# Mutations in a minibinder against single-stranded DNA-binding protein

A tryptophan on a β-strand of the target, single-stranded DNA-binding protein, sits amid the aromatic side chains of a helical, 83-residue minibinder.

Target: MAGINKAIIVGNLGNDPEIRTMQNGDQVATISVATSESWTDKQTGERRELTEWHRIVLYRRLAEIAGQYLKKGSKVYIEGRIRTRKWQDQHGVERYTTEIQGDSLQMLDSRQDGQSAQTNAPPRQTQSTKSNAYANAKSGNYTPPPQNNGDELDDDIPF

Starting binder: DNREKEYEMFEYGFERWKYLKEIIRENKEIFLAEGVEEALIKAILALFYKELRKNGLSKPSAENMVDFFYGEMADFFEYLKAQ

Structure prediction before any mutation:
């Protein structure tokens, strides 16, 4: 039987979209979207939260829209299809990365800062932005992992 | 700060990955050599997992984040190979 493969995500971007151009000229954008749920544990009265990071891939026109209008913190509604890829970690344990291929995108920001009035600026420039991240990557130090005092090996469950 | 640590660690991981992408991009022949890509990804993610746990993320949250970044890294390397 044919089935349904549909995911619906409403959440906020964790980073600015990353845009790539494929060999055939199509644009691809990858966005990170966080979803959070909170509830009160009925047995302890304790407030609990669960955050999940979703990797969402957008193609062609949706990728263009994402690159033009979305940024870190943007709130979005996404419909898409679930994709899963398998890999092995350093110890040979199988891991699964779950991703969403986006089919539709709706921006949900109540603050549409696109109300910056573009008056007779030279907006004809279709792409005047250059990424300052380029300079940061060249000159910035790779930040080493946080060093933990005490040398804790507290992967308590696995070992 | 329930989810604040999660967001901090995600941003930290993403900034480190941005930095590493530039190094990899500039040294493409080295990093695309057979076996190097896979070993590097595994090593980076294993260290990142440990960092996440030491910073208080639960096992499922740390695993979710590691799985996210695997997708980022794998797609980046596929893109480089197609250049």
């Amino acid at each position: 039987m044919a089935g349904i493969n549909k995911a619906i995500i409403v959440g906020n971007l964790g980073n600015d979209p990353e845009i790539r151009t494929m060999q055939n000229g199509d644009q691809v954008a990858t966005i990170s979207v966080a979803t959070s749920e909170s509830w009160t544990d009925k047995q302890t009265g304790e407030r609990r939260e669960l955050t999940e990071w979703h990797r969402i891939v957008l193609y062609r026109r949706l990728a263009e829209i994402a690159g033009q209008y979305l940024k870190k913190g943007s709130k979005v509604y996404i419909e898409g299809r679930i994709r899963t890829r398998k890999w092995q970690d350093q110890h040979g344990v199988e891991r699964y990365t779950t991703e969403i291929q986006g089919d539709s995108l709706q921006m949900l920001d109540s603050r549409q800062d696109g109300q910056s009035a573009q008056t007779n600026a030279p907006p004809r420039q279709t792409q005047s932005t250059k990424s300052n991240a380029y300079a940061n990557a060249k000159s910035g130090n790779y930040t080493p992992p946080p060093q933990n005092n005490g040398d804790e090996l507290d992967d308590d469950i696995p070992f | 700060d329930n989810r604040e640590k999660e967001y901090e660690m995600f941003e930290y991981g993403f900034e480190r990955w941005k930095y590493l992408k530039e190094i990899i991009r500039e040294n493409k022949e080295i990093f695309l050599a057979e076996g190097v890509e896979e070993a590097l990804i595994k090593a980076i993610l294993a260290l990142f997992y440990k960092e996440l746990r030491k910073n208080g993320l639960s096992k499922p949250s740390a695993e979710n984040m590691v799985d996210f970044f695997y997708g980022e890294m794998a797609d980046f390397f596929e893109y480089l190979k197609a250049q």

All structures are predicted, and each effect on binding is computed from them, not measured.

Initially, binder helices 1 and 4 surround this tryptophan, target Trp53. Helices 3 and 4 meet target Trp87, and acidic groups on helix 4 pair with target Arg55, Arg85 and Arg95. All mutations are in the binder. Each variant is made from and compared with the template, the best design so far.

1. Tyr19→Glu with Gly71→Tyr is strongly disfavored by the calculation. No reliable complex emerges. Position 19, in helix 1, has no persistent target contact in the template, whereas the Gly71 backbone, in helix 4, hydrogen-bonds to target Arg55. A ring may crowd this close approach, although either mutation could be responsible.

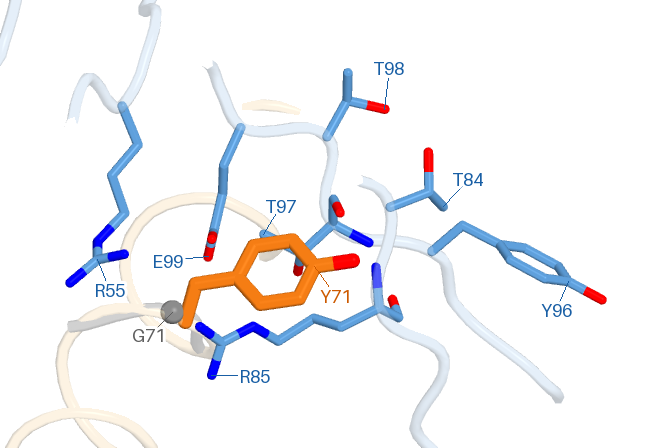
Gly71→Tyr overlaid on the template pose near target Arg55, Arg85 and Thr97, with the old side chain gray, the new one orange and target residues blue. Dashes in these pictures mark polar contacts in a single prediction; the text counts only contacts that most of the models share.

2. The calculation strongly disfavors Glu11→Trp with Arg53→Lys, and cannot place the binder with confidence. Binder Glu11, in helix 1, forms a salt bridge with target Lys72 that a neutral indole cannot reproduce. This seems costlier than the conservative exchange in helix 3, where binder Arg53 only grazes target Asp154.

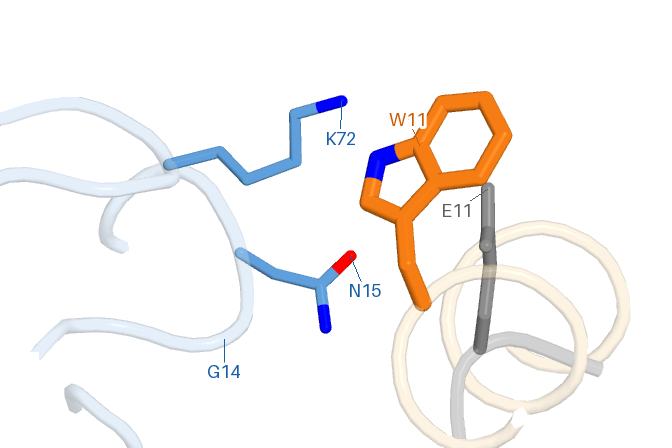
Glu11→Trp beside target Gly14, Asn15 and Lys72.

3. Lys54→Arg, Lys59→Val and Tyr70→Gln are together heavily disfavored, leaving the binding mode uncertain. The lysines merely brush target Leu153 and Pro158, but Tyr70, in helix 4, lies against target Arg85 and Trp87. Glutamine lacks a broad ring to set against guanidinium and indole groups, which may explain the loss.

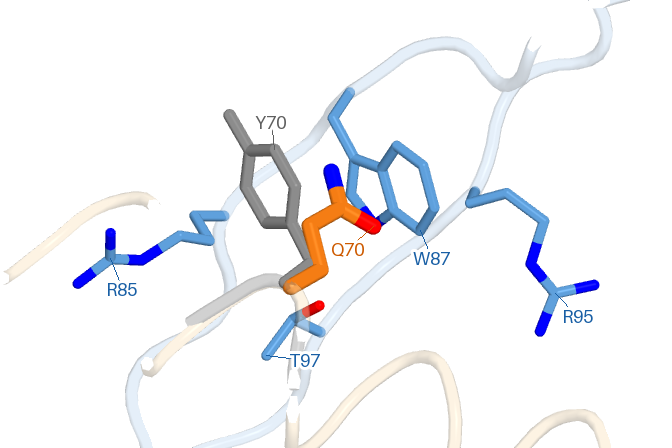
Tyr70→Gln overlaid on the template pose near target Arg85 and Trp87.

4. Ala43→Lys is favored by the calculation and enters the template. The alanine, in helix 3, lightly touches target Gln90, while the lysine finds no lasting partner. Elsewhere, binder Arg3 gains contact with target Ser36. These contacts do not clearly explain the gain.

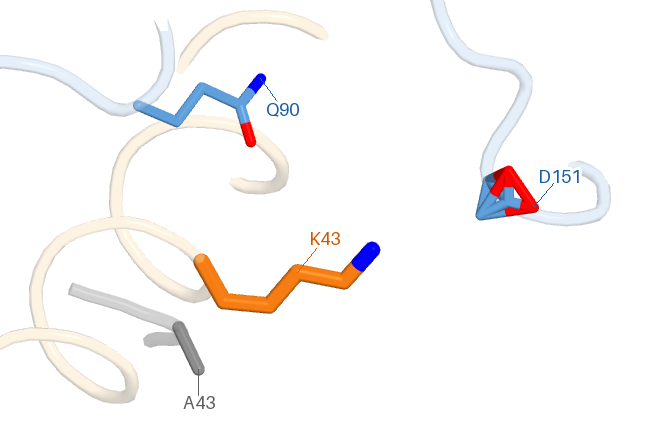
Ala43→Lys with target Gln90 and Asp151.

5. Combining Phe68→Lys and Phe76→Asn is strongly disfavored, and no dependable pose results. Both lie in helix 4, but only Phe68 steadily engages the target, nestling against its Ser32, Trp53, His54 and Arg55. Lysine would remove aromatic packing and put positive charge beside the arginine. Losing Phe76 might separately affect the binder's fold.

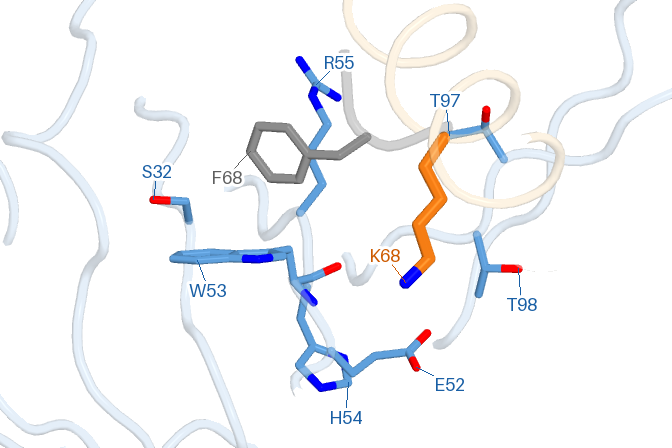
Phe68→Lys overlaid on the template pose among target Ser32, Trp53, His54 and Arg55.

6. The variant with Leu45→Asn and Gly71→Trp is strongly disfavored. In helix 3, asparagine gives up the leucine's packing against target Trp87. The new tryptophan contacts target Arg55, Arg85 and Trp87 and hydrogen-bonds to Thr97, but the backbone bond to Arg55 disappears and the binder moves. Added contacts apparently do not compensate for the disturbed fit.

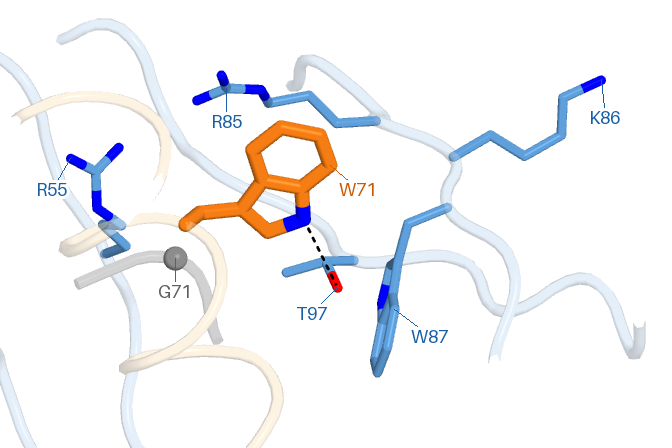
Gly71→Trp among target Arg55, Arg85, Trp87 and Thr97.

7. The calculation disfavors Tyr12→Phe with Arg16→Met. In this template, helix 1 residue Tyr12 scarcely reaches target Pro146 and Arg16 has no regular partner; neither replacement holds a contact. The pose changes, and binder Arg3 loses its backbone hydrogen bond to target Glu49, but the link to these mutations is unclear.

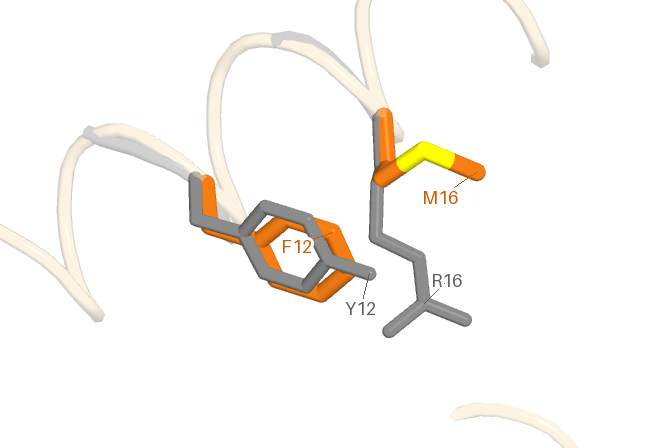
Tyr12→Phe and Arg16→Met, with the template overlaid on the new pose and no target residue near enough to draw.

8. Glu51→Asp is disfavored. Shortening this helix 3 side chain keeps its charge and removes only a marginal contact with target Asn148. The binder repositions, bringing its Asp1 near the like-charged target Glu49, so the penalty may be indirect.

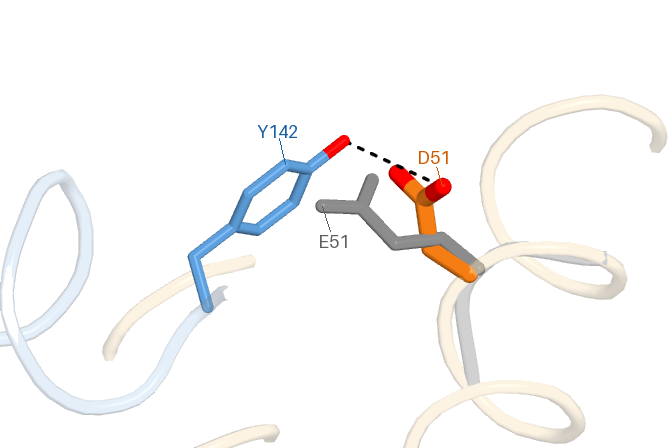
Glu51→Asp near target Tyr142, with the template overlaid on the new pose.

9. Together, Asp1→Leu, Tyr7→Phe and Asp75→Leu are strongly disfavored. Phe7, in helix 1, keeps the tyrosine's contacts with target Ala34 and Trp53 and extends to Asn12, Leu13 and Gly14. Leu75, in helix 4, touches target Arg55 and Arg85 but cannot form the aspartate's salt bridges. Binder positions 1 and 3 also release target Glu49 as the pose shifts. Lost polar pairing plausibly outweighs the extra packing.

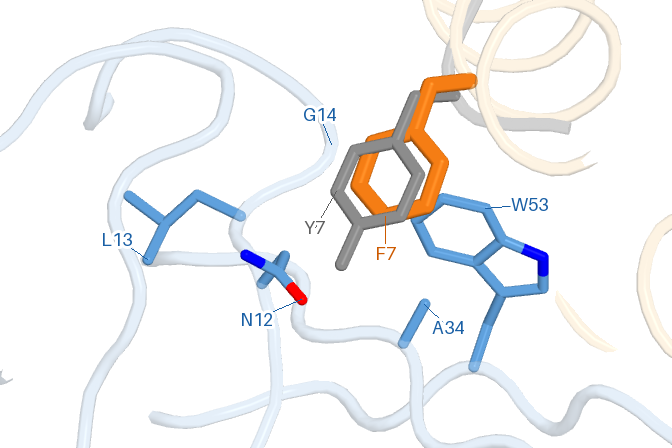
Tyr7→Phe near target Asn12, Ala34 and Trp53, with the template overlaid on the new pose.

10. The calculation favors Leu47→Arg with Glu63→Asp, and both are carried forward. In helix 3, Arg47 hydrogen-bonds to the backbone of target Asp154, where leucine has no stable contact; a cation should suit this acidic tail. In helix 4, Asp63 retains the salt bridge to target Arg95 and adds a backbone hydrogen bond to it. In the shifted pose, binder Arg16, Trp17 and Tyr19 pick up the target's terminal Pro158 and Phe159, while binder Tyr49 and Lys50 lose tail contacts. Neither mutation can be credited alone.

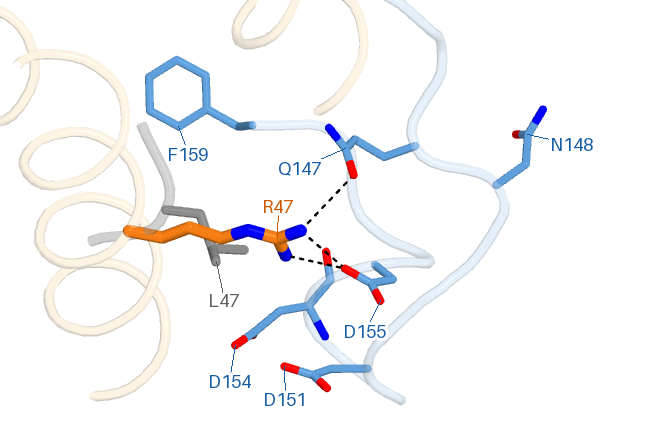
Leu47→Arg with target Asp151, Asp154, Asp155 and Phe159.

11. Lys42→His, Phe68→Lys and Asp75→Gln are heavily disfavored as a set, yielding no trustworthy complex. Lys42, in helix 3, normally rests against target Gln88, Asp89 and Gln90. The other mutations remove a ring beside target Trp53 and an acid paired with target Arg55 and Arg85, probably spoiling both shape and charge complementarity.

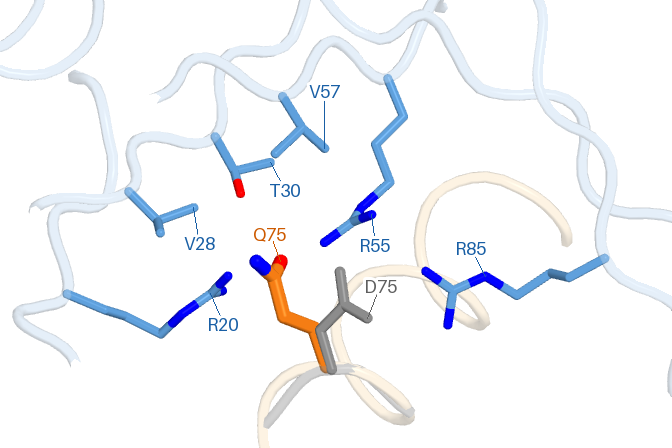
Asp75→Gln overlaid on the template pose near target Arg55 and Arg85.

12. On its own, Asn64→Lys is strongly disfavored. This helix 4 asparagine fits against target Glu52 and Trp53, hydrogen-bonding to the former and to the backbone of the latter. Lysine offers only a salt bridge to Glu52, and binder Glu6 and Phe10 lose packing as the pose moves. A short amide that both donates and accepts hydrogen bonds appears to suit this strand better than a long cation.

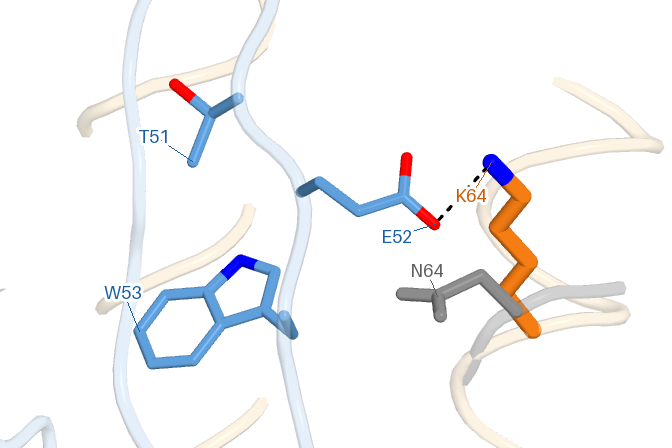
Asn64→Lys beside target Thr51, Glu52 and Trp53.

13. The calculation strongly disfavors the combination of Phe14→His, Asp63→Thr and Glu72→Arg, and finds no convincing arrangement. In the template, Phe14 of helix 1 contacts target Asn15, while Asp63 and Glu72 of helix 4 pair with target Arg95 and Arg55. Removing both acids and pointing a cation at Arg55 is a likely cause, though no mutation is isolated.

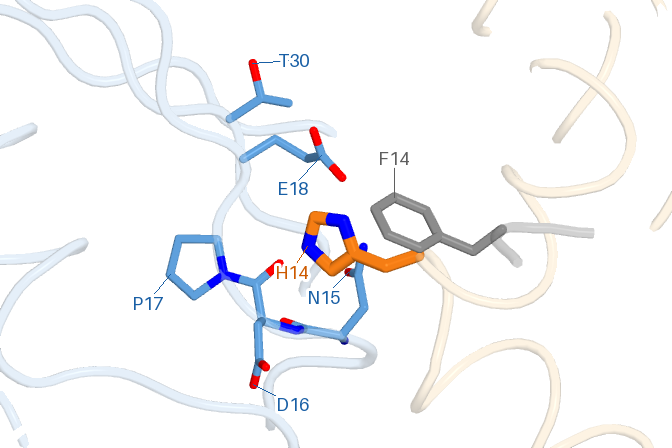
Phe14→His overlaid on the template pose near target Asn15 and Glu18.

14. A variant carrying Tyr7→Ile, Tyr19→Thr and Asn64→Val is strongly disfavored, and its placement is unresolved. It removes the rings that meet target Ala34 and Trp53 (position 7) and target Pro158 (position 19). Valine also cannot supply the amide's hydrogen bonds at position 64. Any of these losses could contribute.

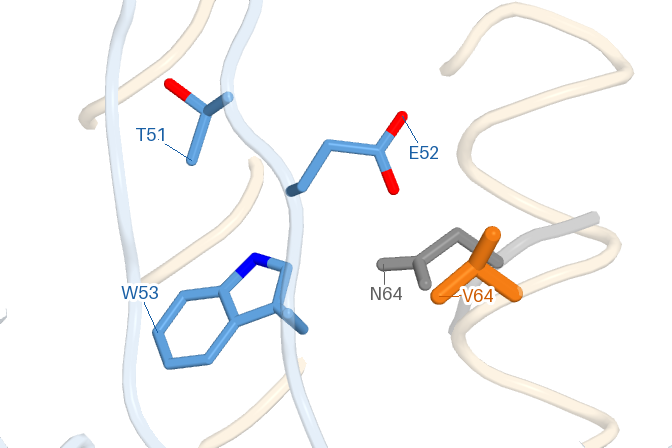
Asn64→Val beside target Thr51, Glu52 and Trp53.

15. Phe68→Gly is strongly disfavored by the calculation. Packing against target Ser32, Trp53, His54 and Arg55 dwindles to a faint touch on Arg55. The binder shifts, and its Glu6 loses a hydrogen bond to target Trp53. This single mutation suggests that the ring seats helix 4, although glycine may also weaken the helix itself.

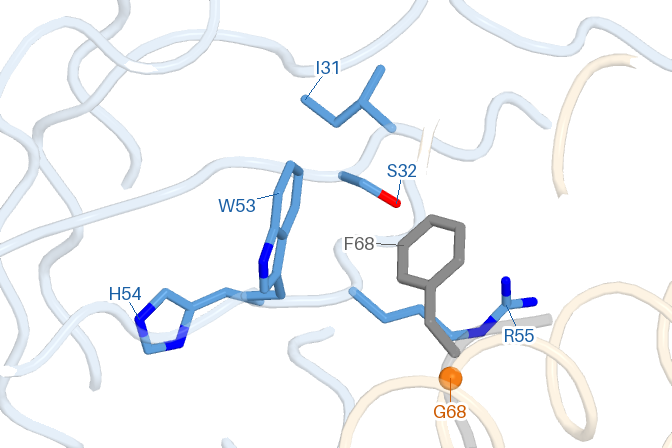
Phe68→Gly among target Ser32, Trp53, His54 and Arg55.

16. Pairing Phe14→Met with Arg16→Ile is disfavored. Methionine only skims target Asn15, against which the phenylalanine rests. Isoleucine keeps the arginine's contact with target Pro158 but not Phe159, and binder Trp17 and Tyr19 also let go of the tail in the altered pose. A looser hold there may account for the decline.

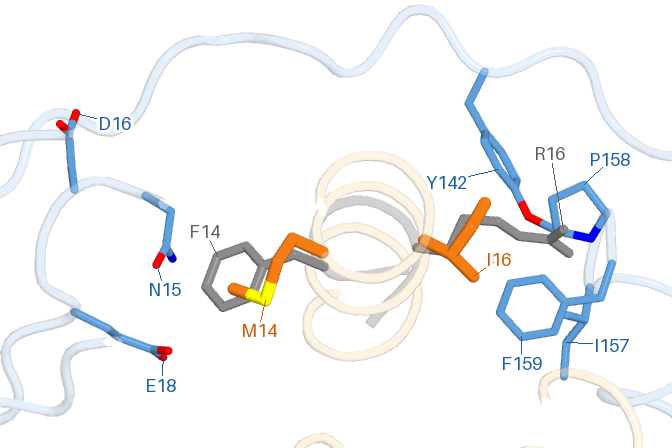
Arg16→Ile and Phe14→Met with target Asn15, Pro158 and Phe159.

17. The calculation strongly disfavors Tyr7→Gln with Arg16→Ile. Gln7 still reaches target Trp53 but loses Ala34, and position 16 leaves the tail. The pose shifts, detaching binder Glu6 from target Thr51 and Trp53. Because variant 16 shares Arg16→Ile and suffers less, loss of the ring at position 7 probably adds to the penalty.

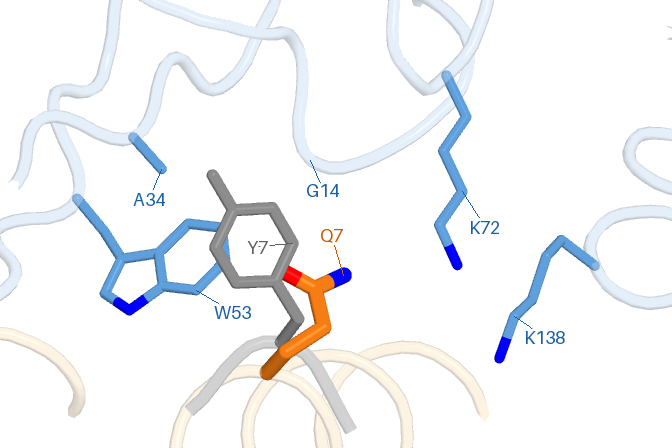
Tyr7→Gln near target Ala34 and Trp53.

18. Glu6→Ser, Phe14→Met and Ile30→Phe are together favored and join the template. In helix 1, the smaller serine preserves the glutamate's packing against target Thr51 and its hydrogen bond to Trp53. Met14 loosens the contact with target Asn15, position 30 in helix 2 has no steady partner before or after, and binder Met65 leaves target Trp53. The contacts leave the improvement unexplained.

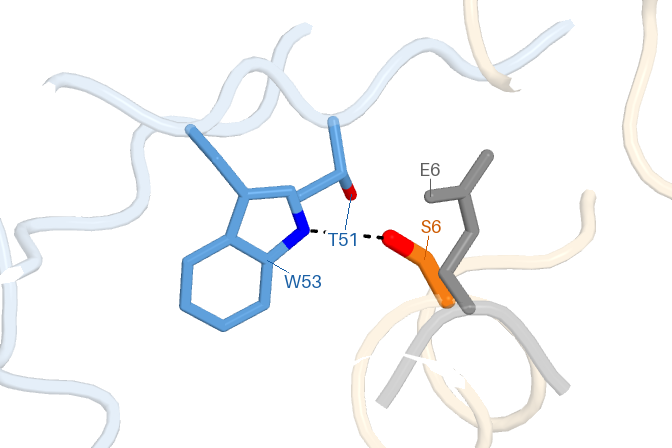
Glu6→Ser beside target Thr51 and Trp53.

Variant 18 is the best design overall and is strongly favored over the start, with a confidently predicted interface. It carries Glu6→Ser, Phe14→Met, Ile30→Phe, Ala43→Lys, Leu47→Arg and Glu63→Asp.

Final binder: DNREKSYEMFEYGMERWKYLKEIIRENKEFFLAEGVEEALIKKILARFYKELRKNGLSKPSADNMVDFFYGEMADFFEYLKAQ

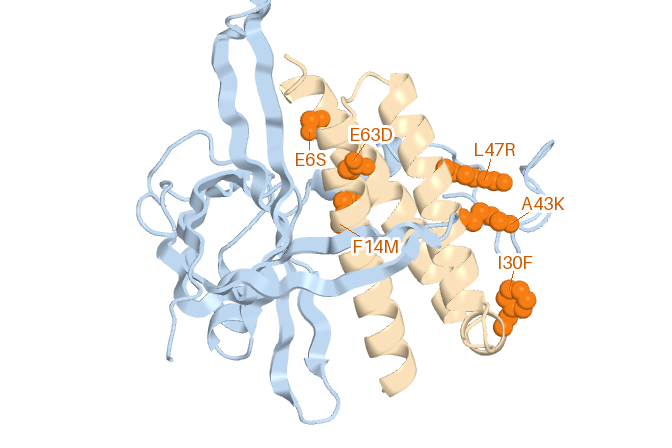
The final complex, with the target pale blue, the binder pale orange and side chains that differ from the start as orange spheres.

The predictions favor a binder that surrounds target Trp53 with aromatic rings at positions 7, 10 and 68, a compact amide at 64 and a hydrogen-bonding group at 6, where serine suffices. Single mutations support Phe68 and Asn64 most directly; the other preferences are inferred from contacts and combined mutations. Acids at binder positions 63 and 67 complement target Arg95, while those at 72 and 75 meet the patch formed by target Arg55 and Arg85. Binder Glu11 pairs with target Lys72, and binder Leu45, Val66 and Tyr70 give target Trp87 a hydrophobic cover. In the final model, the end of the target's tail rests on binder Arg16 and nonpolar residues including Leu20, Ile44 and Phe48, although the Arg47 contact does not persist.

The changes to avoid, according to the calculation, are those seen in disfavored variants: removing the rings at 7, 68 or 70, replacing Asn64, adding bulk at Gly71, and neutralizing or reversing the helix 4 acids that face the target's arginines.